# Substitutions in a nanobody against a bacterial DUF2470 protein

The target is a bacterial DUF2470 domain-containing protein, possibly a single domain of it.

Target sequence: MADPLTSAVSDRICRHMNEDHADAVLVYAKVYGGATEATAATLTGITPAAMVLDVVEATGSRSLQVSFDHELQDSEDAHQTLIAMLRSARASKA

Starting nanobody, numbered sequentially along the chain: DVQLQESGGGLVQAGGSLRLSCAASGSIDRFFDMGWWRQAPGKEREFVARILLSGSIKLADSVKGRFTISIDSAENTLALQMNRLKPEDTAVYYCFAEDFGKYWGQGTQVTVSS

In silico complex, binder last:
Amino acid sequence: MADPLTSAVSDRICRHMNEDHADAVLVYAKVYGGATEATAATLTGITPAAMVLDVVEATGSRSLQVSFDHELQDSEDAHQTLIAMLRSARASKA
Amino acid sequence: DVQLQESGGGLVQAGGSLRLSCAASGSIDRFFDMGWWRQAPGKEREFVARILLSGSIKLADSVKGRFTISIDSAENTLALQMNRLKPEDTAVYYCFAEDFGKYWGQGTQVTVSS
């Protein structure tokens, strides 16, 4: 079911990703955010334009923003976009 | 609706090898991760191996160095190569996949005789 991308929907997606897919969140930070030395990442928000991450590096934590390649239309678009970004990260490692 | 089908289970002597495969009804590139869990008689289902769509792998400590997990996107299959099998590896092995939902196969029996 597709929902508008409200703050409540953002929080739900972030919770799912952080609880069940923390290693995927780290991939977004490293591959798309350029935080190649990060050891951990937490997804803190999703807007139509970008995701916001908190990344942990040897020097401490910092905020990081990763822009989407399109404006997210709803929760289903967000779901599909997060999965697609992970799939594309595999191709870049080949 | 997602359907997962395991194959490759069977009876093998200790020290032997088996390769499990899991086929998905749709493209396996639609999941964040896929993996394998197992359940021995009288025990709870336990984690064995997981591969993230980006290629990152996690293995349970009890199988590190013996089991290898892989995705073959061209064949649309997940595989678990199990080497140097031990009697304690005897279990039903379940294929697992996850997007924002969780999906399980029916399981395939692996029996390792001493």

Nothing here rests on binding measurements; every structure and effect is predicted.

## Variant 1: L53H

In CDR2, the binder's Leu53 rests against target Leu86 and Arg87 and makes a backbone hydrogen bond to Arg90. L53H is predicted to weaken binding greatly, and the parent sequence stays. No reliable complex emerges; a polar ring may be a poor substitute for leucine against this largely hydrocarbon surface.

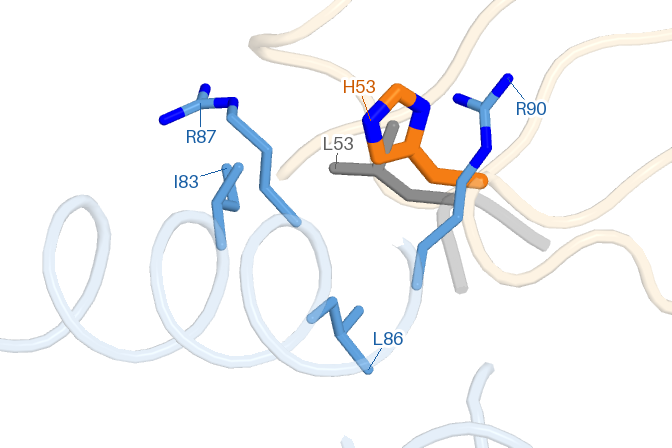
L53H near target Ile83, Leu86, Arg87 and Arg90, with the old side chain gray, the new one orange and target residues blue. Dashes in these pictures mark polar contacts in a single prediction; the description keeps to bonds found in a majority of the models.

## Variant 2: F32E

Phe32 in CDR1 covers the target's Met17, His21, Leu82, Ile83 and Leu86. By the score, F32E is far inferior. Its binding mode is uncertain, but burying a carboxylate among mostly nonpolar residues would probably cost too much in lost hydration.

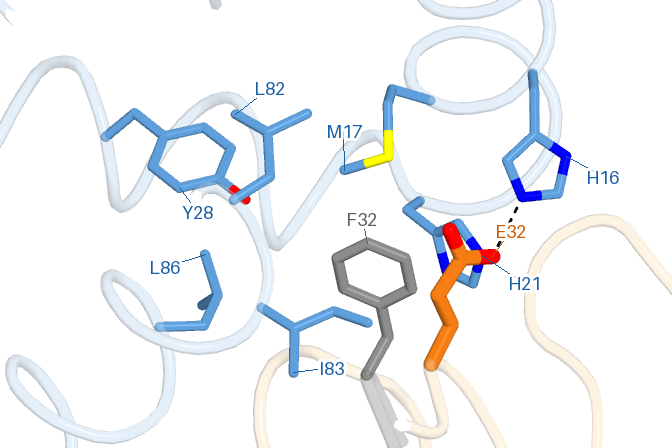
F32E with target Met17, His21, Leu82, Ile83 and Leu86.

## Variant 3: F31Y

The neighboring CDR1 residue, Phe31, only grazes target Ile83. F31Y is expected to reduce affinity and is dropped. The variant cannot be placed with confidence, and so marginal a contact does not explain why an added hydroxyl matters.

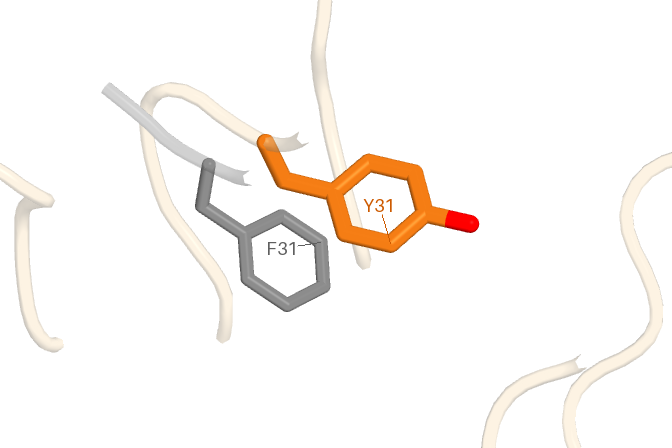
F31Y, with no target residue close enough to draw.

## Variant 4: I28V

Ile28, also in CDR1, has no lasting contact with the target. The predicted effect of I28V is positive, and this variant becomes the parent sequence. Val28 makes no lasting contact either, so any benefit is presumably indirect, perhaps through the shape of the loop.

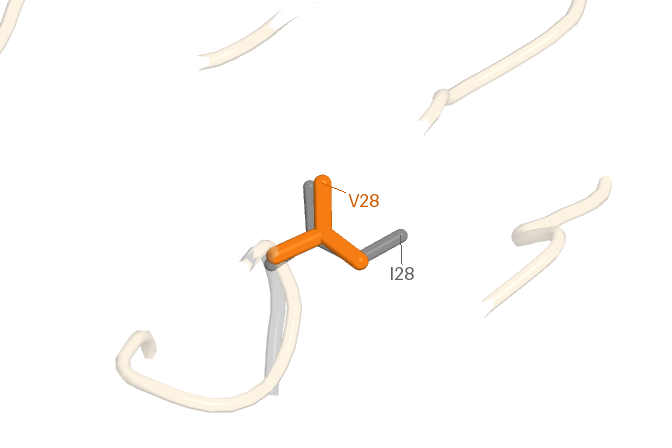
I28V, with no target residue within drawing range.

## Variant 5: S56R

Ser56 in CDR2 does not consistently reach the target. S56R is predicted to weaken binding sharply and is discarded. No dependable pose results. The site may tolerate bulk poorly, and a positive charge could also be unwelcome near the target's Lys93.

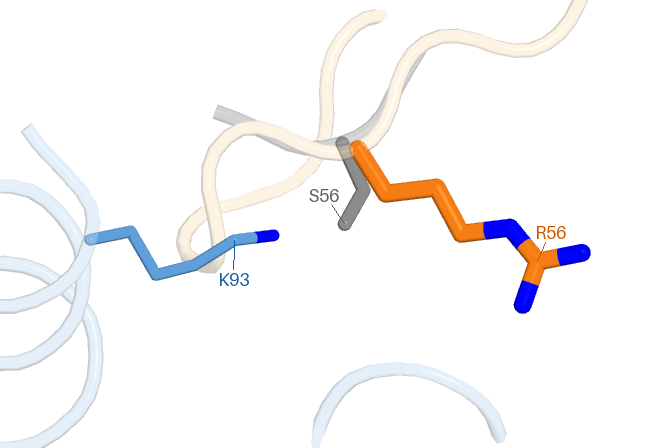
S56R laid onto the parent's pose, with target Lys93.

## Variant 6: L53V

In the parent sequence, binder Leu53 lies against target Leu86 and Arg87. L53V is inferior by the score, so leucine remains. Valine touches the same residues, leaving no clear explanation in the contacts. Together with the histidine result, this suggests that leucine's length and shape matter as well as its nonpolar character.

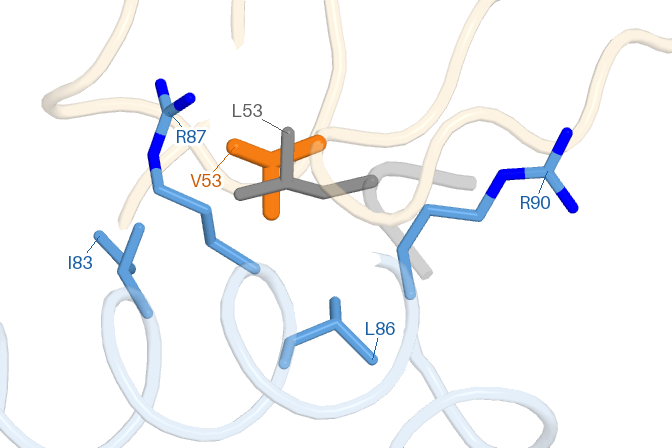
L53V with target Ile83, Leu86, Arg87 and Arg90.

## Variant 7: S54D

Ser54 in CDR2 touches the target's Val27 and Leu86. S54D has a negative predicted effect and is not kept.

Asp54 leaves those residues to form a salt bridge with target Arg90. Binder Asp29 gains a bridge to Arg87, and Phe100 reaches Ile83. However, binder Arg50 and Leu52 both lose target Asp23, and Phe32 loses Leu82. The short acid seems to find its partner only by shifting the nanobody away from useful contacts.

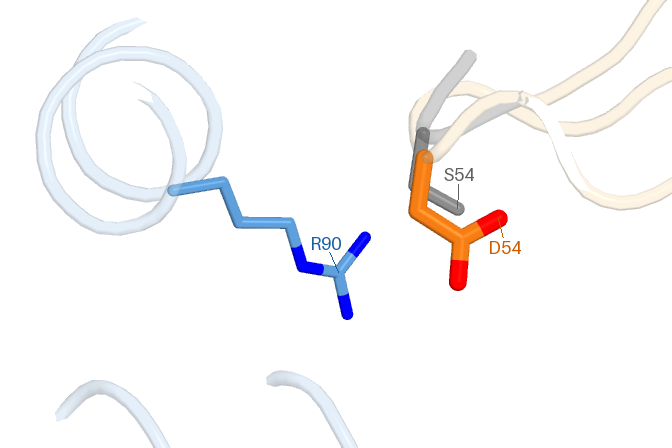
S54D with target Arg90, the old binder laid onto the new pose.

## Variant 8: F32Y

Binder Phe32 still sits on target Met17, His21, Leu82, Ile83 and Leu86. F32Y is expected to reduce affinity severely, and the parent sequence stands. The model finds no trustworthy complex. Tyrosine adds only a hydroxyl, so this patch probably lacks the room or the hydrogen-bonding partner for it, in keeping with the glutamate result.

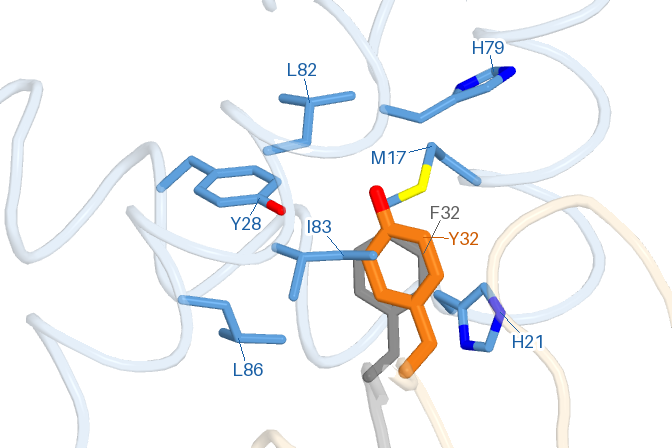
F32Y with target Met17, His21, Tyr28, Leu82, Ile83 and Leu86.

## Variant 9: E98S

Glu98 in CDR3 leans on target His21, with its negative charge close to that of target Asp20. E98S is superior by the score and is carried forward.

Ser98 just brushes His21, while binder Lys102 now forms a salt bridge with Asp20. Removing the acid likely relieves repulsion and lets the lysine pair with the target, which appears to outweigh the lost packing.

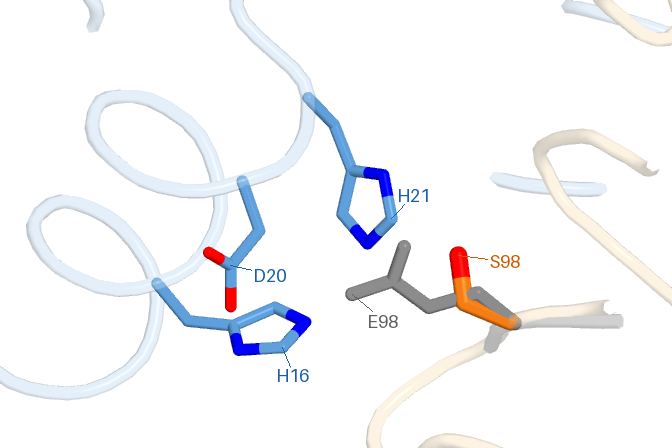
E98S with target His16, Asp20 and His21.

## Variant 10: F32I

The ring of binder Phe32 spans target Met17, His21, Leu82, Ile83 and Leu86. F32I is predicted to strengthen binding, giving a new parent sequence.

Ile32 keeps all these partners except Leu82, and binder Ser98 gains a hydrogen bond to target His21. Meanwhile, binder Leu52 loses Leu86 and Phe100 loses Ile13. Unlike glutamate and tyrosine, isoleucine is wholly nonpolar, and its smaller size may let CDR3 settle against His21. The patch apparently needs a hydrophobic side chain, but not an aromatic one.

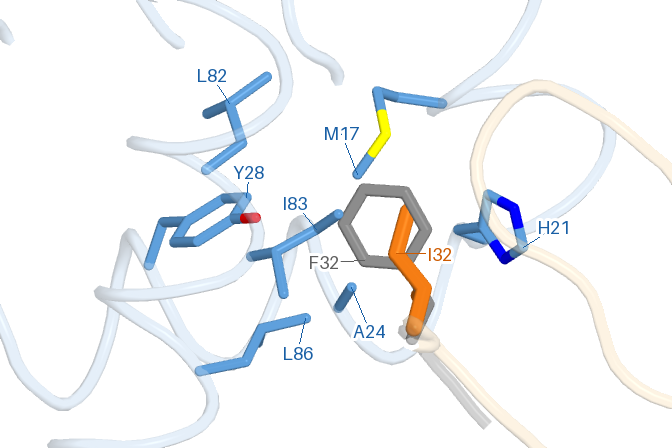
F32I with target Met17, His21, Leu82, Ile83 and Leu86.

## Variant 11: F100L

Phe100 in CDR3 nestles against the target's His16, Met17 and His79. For F100L the predicted effect is strongly negative, so phenylalanine stays. The complex is no longer modelled with confidence. Leucine is hydrophobic too, but probably cannot replace a broad, flat ring among the histidines and methionine.

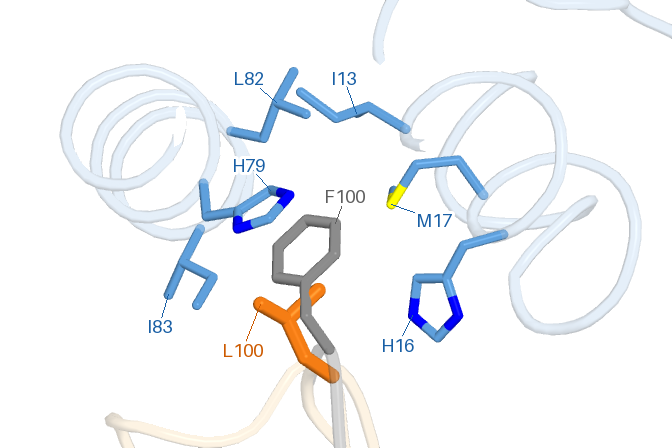
F100L with target Ile13, His16, Met17 and His79.

## Variant 12: S54E

Binder Ser54 again starts in contact with target Val27 and Leu86. S54E is expected to enhance affinity and enters the parent sequence.

Glu54 retains both contacts, extends to target Ala89 and Lys93, and forms a salt bridge with Lys93. One methylene longer than aspartate, it can apparently lay its stem on the nonpolar surface and still reach a positive charge without displacing the nanobody.

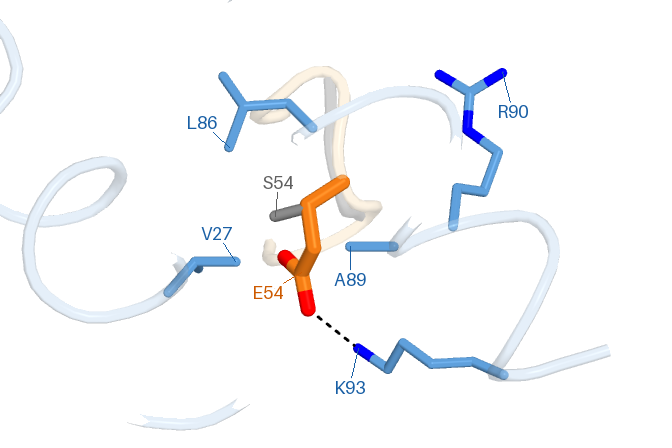
S54E with target Val27, Leu86, Ala89, Arg90 and Lys93.

## Variant 13: D99R

Asp99 in CDR3 is tied to target His16 and His21 by backbone hydrogen bonds. D99R is predicted to weaken binding and is set aside.

Arg99 instead forms a salt bridge with target Glu76 and touches Ile83, while binder Phe100 regains Ile13. The bonds to the histidines disappear, suggesting that they hold the loop better than a new charge pair on a long, flexible side chain.

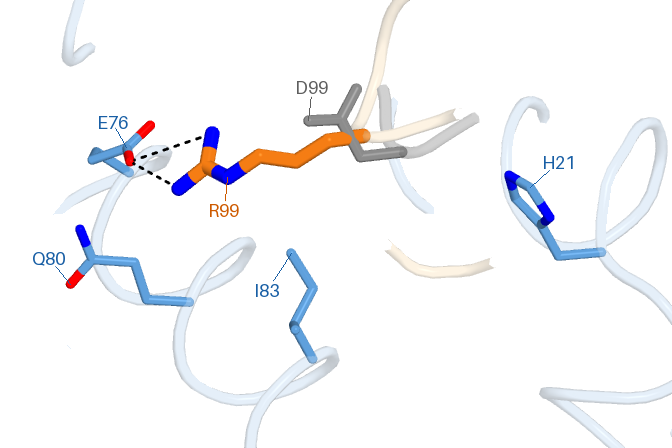
D99R with target His21, Glu76, Gln80 and Ile83.

## Variant 14: E54L

Binder Glu54 runs along target Val27, Leu86 and Ala89 to its salt bridge with Lys93. E54L proves far inferior by the score, and glutamate is retained.

Leu54 touches Val27, Ala89 and Arg90, but neither Leu86 nor Lys93. Binder Leu52 loses target Ala24 and Leu53 loses Ile83, although Phe100 gains Leu82. The missing charge pair and disturbed CDR2 packing probably both contribute. With the aspartate result, this points to a site that rewards reach and charge together.

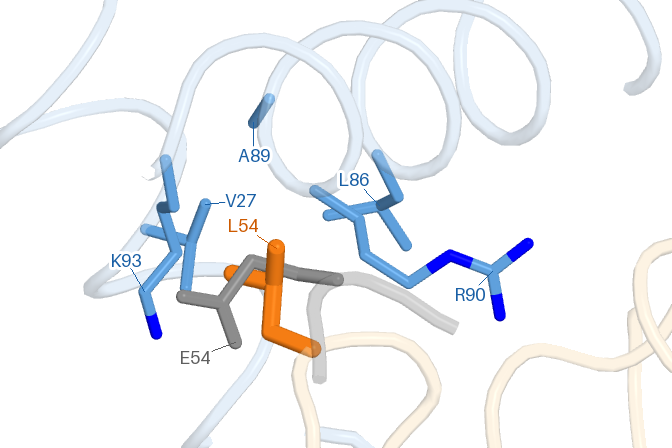
E54L with target Val27, Leu86, Ala89, Arg90 and Lys93.

## Variant 15: F100H

Binder Phe100 now contacts target His16, Met17, His79 and Ile83. F100H is expected to reduce affinity, leaving the parent sequence in place.

His100 only skims His16 and His79, and binder Leu52's renewed contact with target Leu86 does not compensate. Histidine offers a ring and leucine offers hydrophobicity, but this site seems to need both.

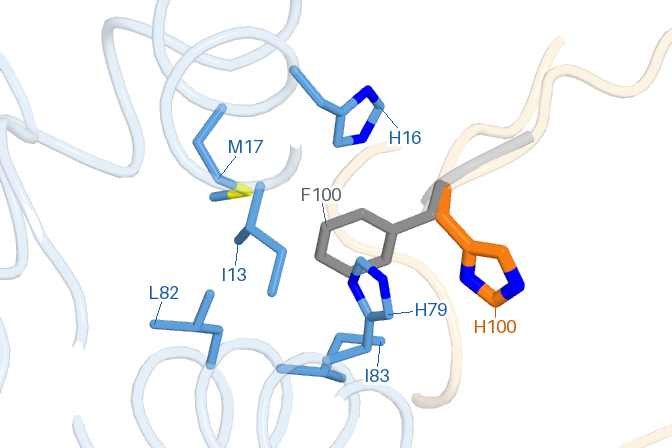
F100H with target His16, Met17, His79 and Ile83.

## Variant 16: S56W

Ser56 of the binder now lightly touches target Lys93. The predicted effect of S56W is large and negative, and serine is kept.

Trp56 lies on target Asp23, Leu26, Val27 and Lys30, and binder Phe31, Ile32 and Leu52 gain backbone hydrogen bonds to Arg90. But binder Asp29 loses its backbone bond to Arg87, and Leu53 loses Ile83 and Leu86. The indole seems to push the interface into a poorer arrangement. As with arginine, bulk is the likely problem.

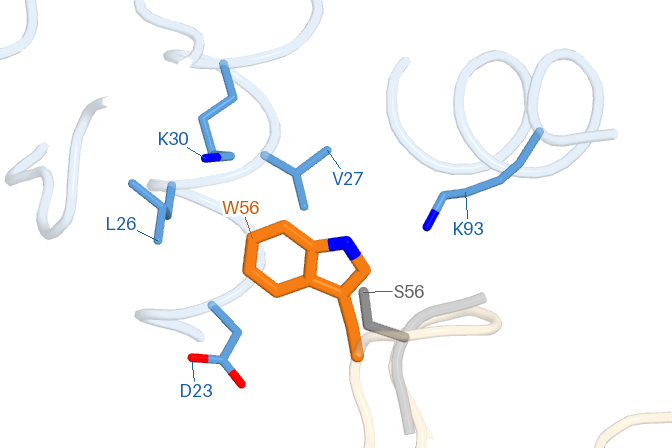
S56W with target Asp23, Leu26, Val27, Lys30 and Lys93.

## What the target wants from a binder

The best design carries I28V, F32I, S54E and E98S. It is far superior to the starting nanobody by the score, and its interface is predicted with confidence.

Final sequence: DVQLQESGGGLVQAGGSLRLSCAASGSVDRFIDMGWWRQAPGKEREFVARILLEGSIKLADSVKGRFTISIDSAENTLALQMNRLKPEDTAVYYCFASDFGKYWGQGTQVTVSS

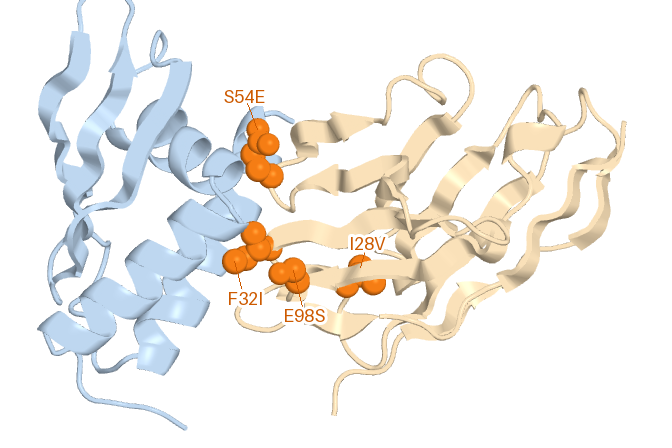
The final complex, with the target pale blue, the binder pale orange and the side chains that differ from the start as orange spheres.

The predictions favor closely fitted hydrophobic side chains on the helical surface around target Met17, Ile83 and Leu86. The binder does best with compact isoleucine at 32, leucine at 53 and a large nonpolar ring, phenylalanine, at 100, which also meets target His16 and His79. Binder Leu52 extends the packing to target Asp23 and Ala24.

Around this core, the models favor complementary polar groups. Position 54 suits an acid long enough to reach target Lys93. Position 98 suits a small, neutral residue that bonds to target His21 and lets binder Lys102 pair with Asp20. Asp99 is worth keeping for its backbone bonds to target His16 and His21. Binder Arg50 pairs with target Asp23 and binder Asp29 with Arg90, though neither position is varied here. Valine at 28 and phenylalanine at 31 are preferred for reasons the contacts do not reveal.

The predictions disfavor polar groups at binder positions 32, 53 and 100, smaller replacements at 53 and 100, bulk at 56, and an acid beside target Asp20. They also disfavor new salt bridges or extra packing that come at the expense of the contacts holding the loops in place.